# Designing a minibinder against CtrA

The target is the cell cycle response regulator CtrA from Filomicrobium, possibly a single domain of it.

Target sequence: MQILLADDDTATLNFLKHALQGDGHDVSVAEDGNVALEQLTAPGATFALLIADVDMPGLDGITLCQRAATFAADMPILLMSAHHAELERVNGLSNARYEFLLKPFALEDMRAAVQRLLS

Starting binder sequence: SFIPDLPGMTAEELLDLFQALARTDRERYREVLEALRRLVESGEVSEEQRDAYRIAKRWYRALLRQ

Backbone model:
């Protein structure tokens, strides 16, 4: 499946990209929310899943997901954050399929969330 | 020593260890993180293990703010 992975932390991008590719997915990476938004809106873009870190400079992951919901409402979203308080900001996504992973998380929990969202 | 065999662990195993320690024993988290830091500084780790260290260090900073 085509997955867009957005995080400003290159260590996280490298680790998660490698794990998802090992699971058989095609992974595109974005190092901030504006790059991710450009990839989501590019002509011919078809992503099955957006995985986004909330804590990105510029366009944060929750704002990215809110914008994606306006033009890709059927694309599920996996949000990652170190801060539980960010959950309050996702109320505007009531019609989108999404899950939230609180850091630190086990890789198996991320894989399970991906499987649920793609099923 | 009580320190796990860090050079023999994959990046996934390292992060699973740190995720578990974050929930159960923050002081042990710090001790293991410090041991891994020394290995990273000596150049005795893979690129993936170095990335795992950077992720675990970033998680630790977030834990200190709780």

Every structure and binding verdict here comes from prediction, and none has been measured.

## 1. Should I expect R to V at position 58 to boost binding?

No, expect a steep decline. In the starting design, our first incumbent, R58 on helix 3 forms a salt bridge with the target's D8 and rests against its D9. The mutant has no reliable predicted pose, probably because valine has neither the reach nor the positive charge to engage this acidic loop.

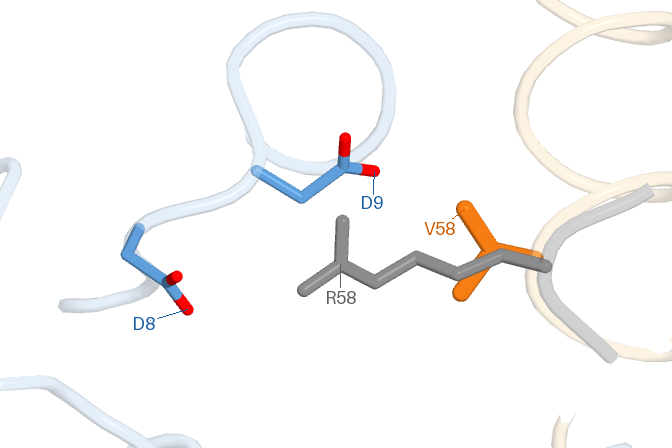
R to V at binder position 58 near the target's D8 and D9, with the old side chain gray, the new one orange and target residues blue. Dashes in these pictures mark polar contacts in a single prediction; only those that persist from model to model count as bonds in the text.

## 2. Does I to V at position 55 mean tighter, looser or the same binding?

Much looser, by prediction. I55, on helix 3, nestles against the target's A11, T12 and F15. Valine is only one carbon smaller, yet the mutant cannot be placed with confidence. That suggests a close fit in which hydrophobic character alone is not enough.

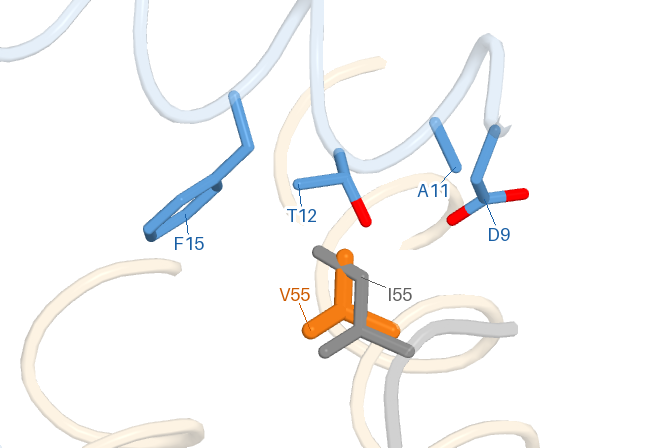
I to V at binder position 55, with the target's D9, A11, T12 and F15.

## 3. What is the verdict on D to E at position 51?

Strongly detrimental, as modelled. D51, also on helix 3, touches the target's A11 and hydrogen-bonds to its N14. Glutamate keeps the charge, but the docking becomes uncertain. The longer side chain may not fit where aspartate does.

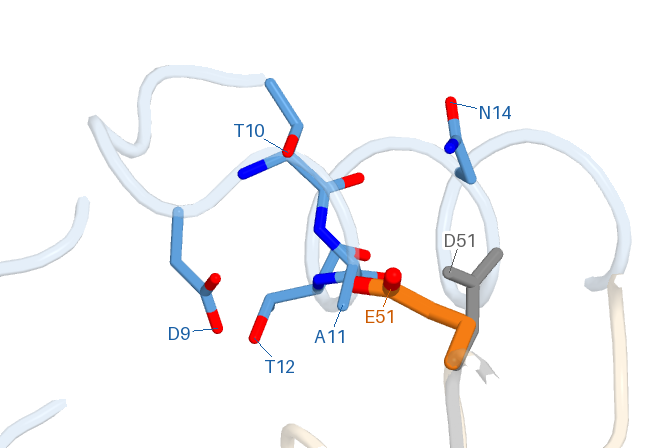
D to E at binder position 51, overlaid on the earlier design's pose, with the target's A11, T12 and N14.

## 4. Is E to N at position 48 worth trying?

Probably not; binding is predicted to fall. E48, on helix 3, just grazes the target's H18, while asparagine keeps no consistent contact with the target. A shorter polar side chain seems to give up what little hold this position has.

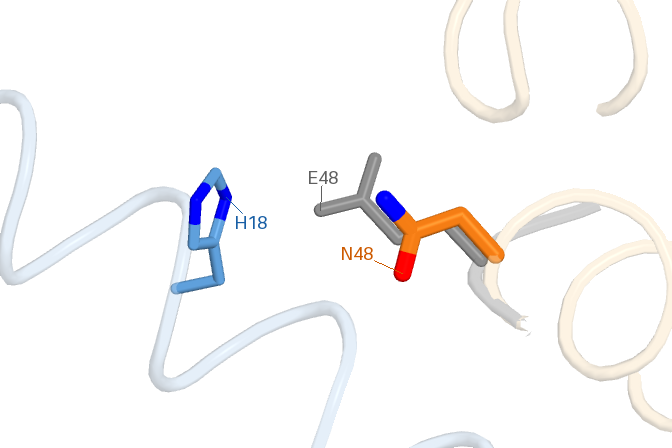
E to N at binder position 48, with the target's H18.

## 5. What is the expected outcome of E to M at position 12?

Probably much weaker binding. On helix 1, E12 lies against the target's F15 and L107 and forms a salt bridge with its R111, despite the like-charged target E108 nearby. Methionine could suit the nonpolar neighbors, but no dependable pose emerges. Losing the salt bridge plausibly outweighs any relief from repulsion.

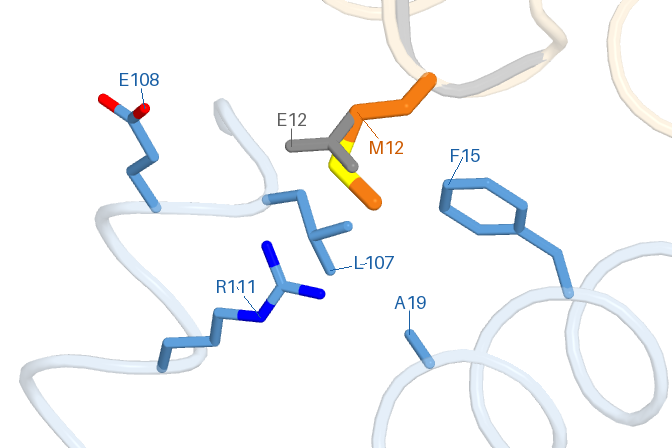
E to M at binder position 12, overlaid on the earlier design's pose, with the target's F15, L107, E108 and R111.

## 6. Should I expect Q to I at position 19 to strengthen binding?

No, expect a decline. Q19, on helix 1, lies along the target's loop residues P104, F105 and A106. Isoleucine retains F105 and A106 but lets go of P104, and the binder's W59 loses touch with the target's K103. The shorter, branched side chain apparently follows this loop less well.

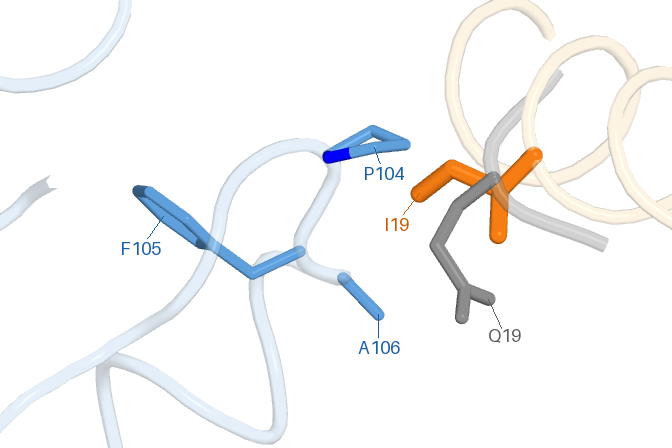
Q to I at binder position 19, with the target's P104, F105 and A106.

## 7. Tighter, looser or the same with K to E at position 57?

About the same, the prediction says. Neither residue makes a lasting target contact from this spot on helix 3, which likely explains why the charge reversal is tolerated. Next door, the binder's R58 switches its salt bridge from the target's D8 to D9. The incumbent stays.

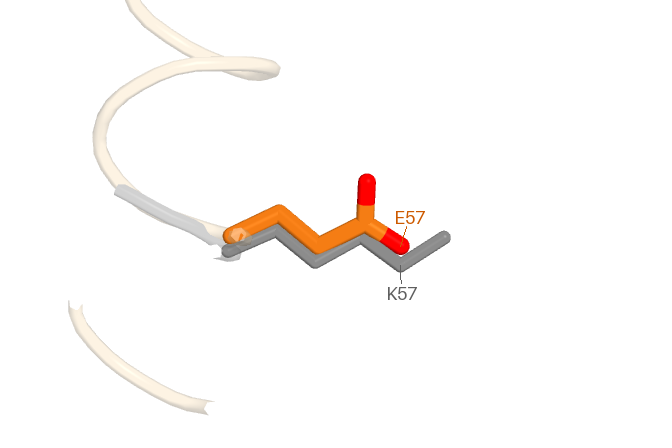
K to E at binder position 57, with no target residue close enough to draw.

## 8. What is the verdict on E to D at position 12?

Predicted to be very detrimental. Aspartate keeps the negative charge of E12, but the mutant finds no convincing pose. Being shorter, it may struggle to reach the target's R111 while covering its F15 and L107. Together with the methionine result, this suggests that both charge and length matter.

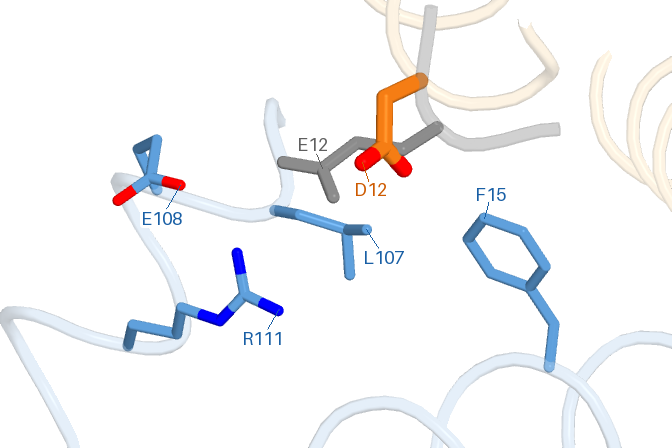
E to D at binder position 12, with the target's F15, L107, E108 and R111.

## 9. Is L to Q at position 15 worth it?

Probably not; binding is predicted to drop sharply. The binder's L15, on helix 1, sits against the ring of the target's F15. With glutamine, the complex is no longer confidently modelled. A polar amide is likely a poor partner for this nonpolar surface.

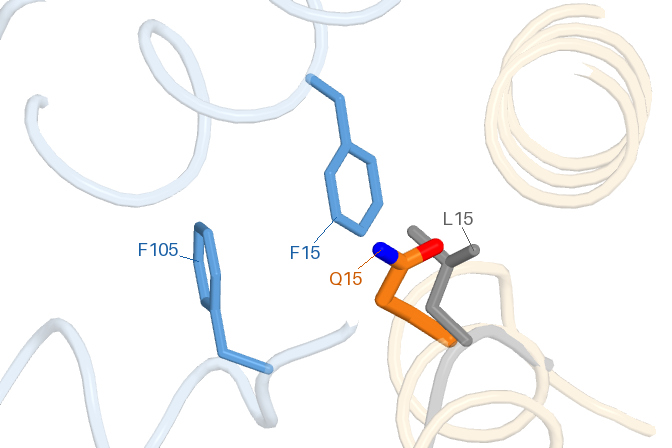
L to Q at binder position 15, with the target's F15 and F105.

## 10. What outcome should we expect from A to F at position 11?

Probably greatly diminished binding. The binder's A11, on helix 1, also touches the target's F15. Pairing two aromatic rings can be favorable, but this mutant has no trustworthy pose. A gap that alanine already bridges may have no room for a ring.

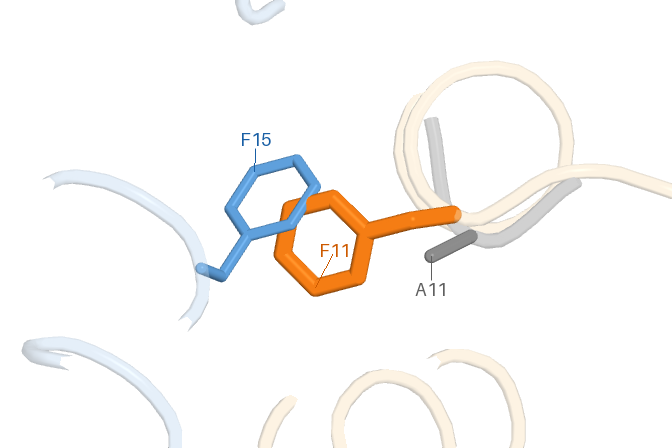
A to F at binder position 11, overlaid on the earlier design's pose, with the target's F15.

## 11. Should I expect a boost from W to L at position 59?

No, expect a large decline. W59, on helix 3, leans on the target's K103 and P104, and leucine leaves the binder's placement in doubt. Broad aromatic rings often stack well against proline, and the smaller leucine probably cannot replace that surface.

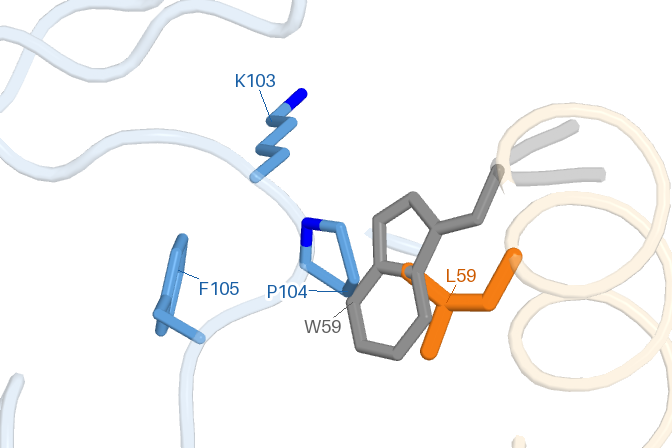
W to L at binder position 59, with the target's K103, P104 and F105.

## 12. Does I to S at position 55 make binding tighter, looser or the same?

Far looser, as computed. Serine is small and polar, and no clear pose survives the substitution. As with valine, the likely problem is too little nonpolar bulk to fill the space by the target's A11, T12 and F15.

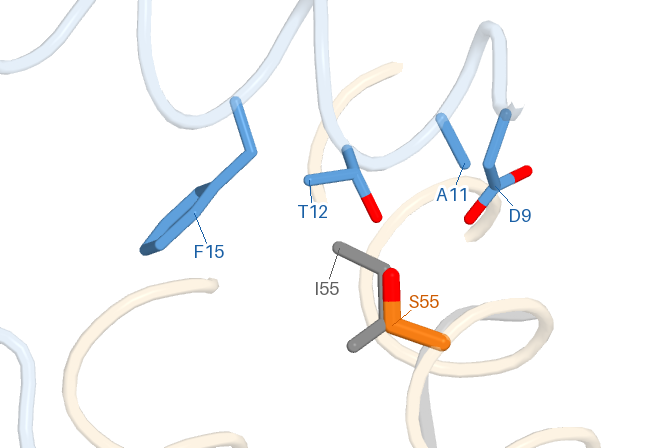
I to S at binder position 55, overlaid on the earlier design's pose, with the target's D9, A11, T12 and F15.

## 13. What is the verdict on L to F at position 15?

Beneficial, by prediction. Leucine touches only the target's F15, whereas phenylalanine also reaches its F105 and L107. Elsewhere, the binder's D16 gains a hydrogen bond to the backbone of the target's L107, and its W59 loses contact with the target's K103. The larger ring appears to fill this hydrophobic patch more fully. This mutant becomes the incumbent.

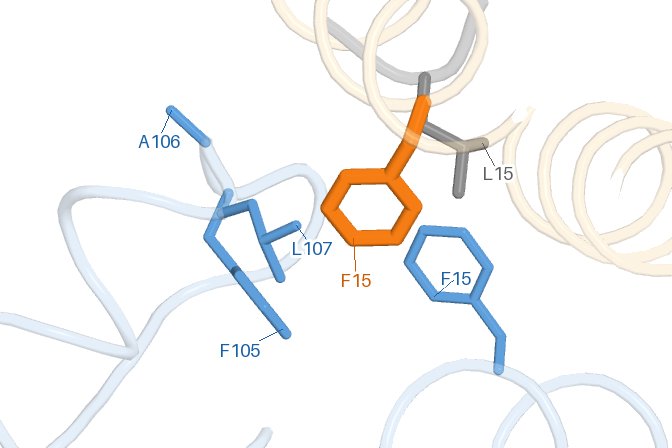
L to F at binder position 15, with the target's F15, F105, A106 and L107.

## 14. Is D to N at position 16 worth making?

Not for binding; little change is expected. On helix 1, asparagine hydrogen-bonds to the backbone of the target's L107 just as aspartate does. A short polar group seems sufficient, charged or not. The incumbent keeps D16.

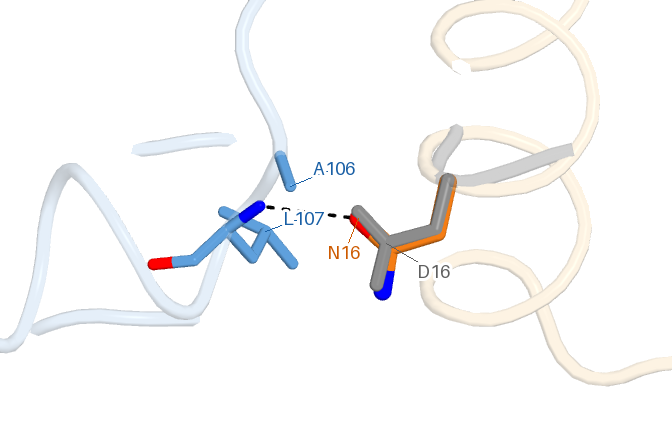
D to N at binder position 16, with the target's A106 and L107.

## 15. What is the expected outcome of I to S at position 55, now with the binder's F15 in place?

Probably much weaker binding. The incumbent's I55 still meets the target's A11, T12 and F15, and serine again leaves the pose unresolved. The added contacts on helix 1 apparently cannot compensate for lost bulk on helix 3.

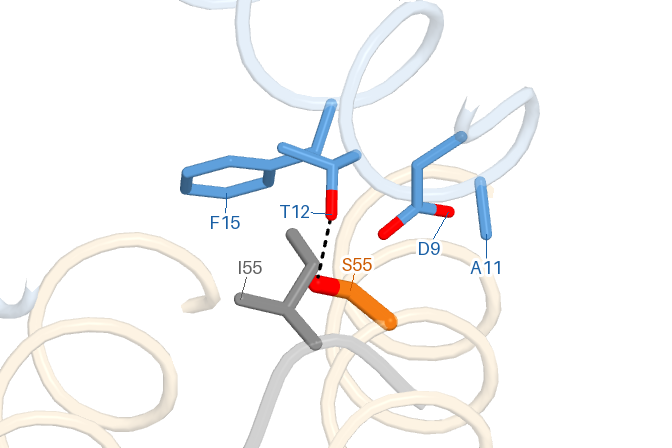
I to S at binder position 55, with the target's D9, A11, T12 and F15.

## 16. Should I expect D to F at position 51 to improve binding?

No, expect a major decline. In this incumbent, D51 still touches the target's A11, though without the earlier hydrogen bond to its N14. Phenylalanine yields no credible docking. Glutamate also fares badly here, so limited space is a plausible common cause.

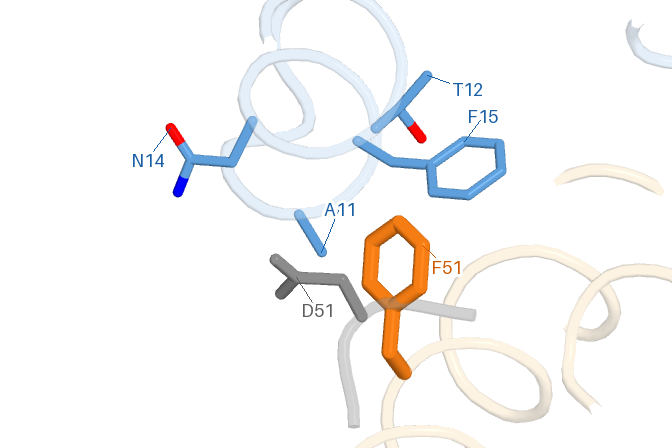
D to F at binder position 51, with the target's A11, T12, N14 and F15.

## 17. Tighter, looser or the same with F to V at position 15?

Predicted to be far looser. The binder's F15 spans the target's F15, F105 and L107, while the valine mutant cannot be reliably positioned. Valine is nonpolar but probably too short. The predicted preference here runs from phenylalanine to leucine, with valine and glutamine far behind.

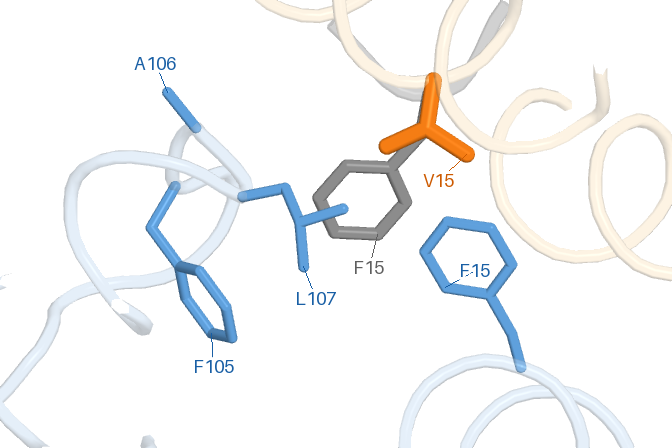
F to V at binder position 15, with the target's F15, F105, A106 and L107.

## 18. What is the verdict on D to W at position 16?

Severely detrimental, as modelled. Tryptophan replaces the side chain that hydrogen-bonds to the backbone of the target's L107, and the pose becomes uncertain. Since asparagine is tolerated, bulk or the loss of that bond is a likelier cause than the loss of charge.

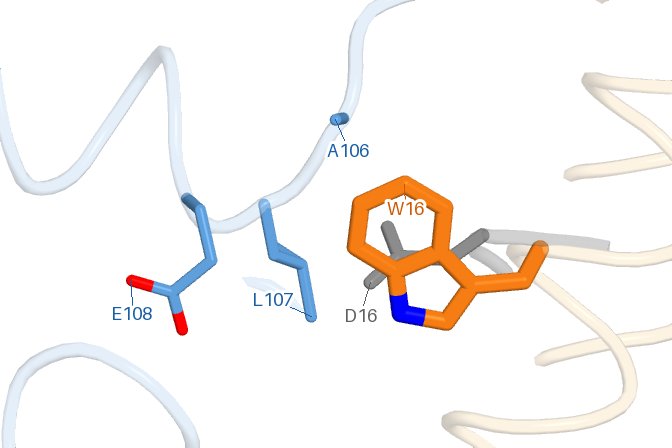
D to W at binder position 16, with the target's A106, L107 and E108.

## 19. Is E to L at position 48 worth it?

Probably, yes. A gain in binding is predicted. The incumbent's E48 rests on the target's H18, and leucine keeps that contact while adding the target's F15. Given the decline with asparagine, this position seems to reward nonpolar surface that can reach both rings. The substitution is carried forward.

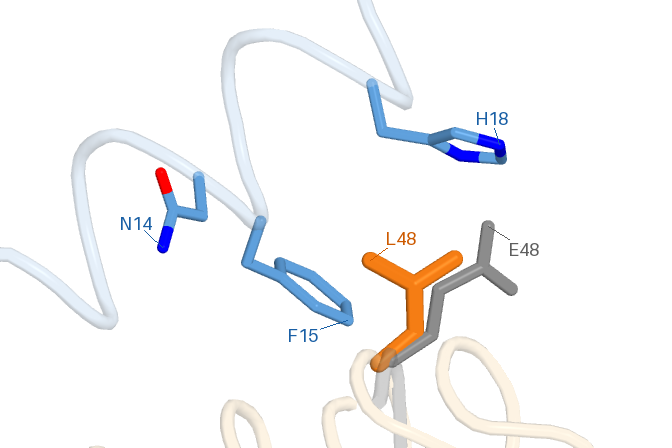
E to L at binder position 48, with the target's N14, F15 and H18.

## What this target wants from a binder

The best design overall combines L to F at position 15 with E to L at position 48. It has a confidently modelled interface and is predicted to bind far better than the starting design.

Final binder sequence: SFIPDLPGMTAEELFDLFQALARTDRERYREVLEALRRLVESGEVSELQRDAYRIAKRWYRALLRQ

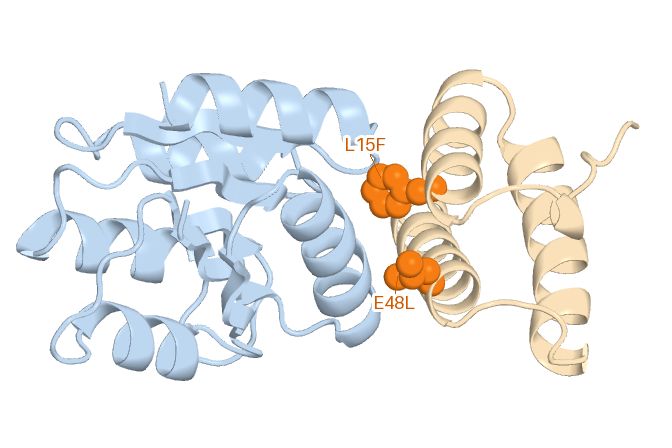
The whole final complex, with the target pale blue, the binder pale orange and the side chains that differ from the start as orange spheres.

The predictions favor nonpolar side chains gathered around the target's F15. On the binder, that means phenylalanine at 15, which also reaches the target's F105, A106 and L107, along with leucine at 48 and isoleucine at 55. The binder's Q19 and W59 cover the target's loop around P104, and both are preferred to the aliphatic replacements tried.

Around this core, the predictions favor long charged side chains: the binder's E12 for the target's R111, and its R58 for the target's D8 and D9. Binder position 16 suits aspartate or asparagine, either of which can hydrogen-bond to the target's backbone. The binder's D51 is best kept short beside the target's A11, which the untested binder residue R54 also touches.

The modelled outcomes argue against adding bulk at binder positions 11, 16 and 51, shrinking 15, 55 or 59, placing polar residues at 15 or 55, and shortening or neutralizing 12 or 58. Even conservative substitutions can be costly in these predictions, so match length and shape as carefully as charge and polarity.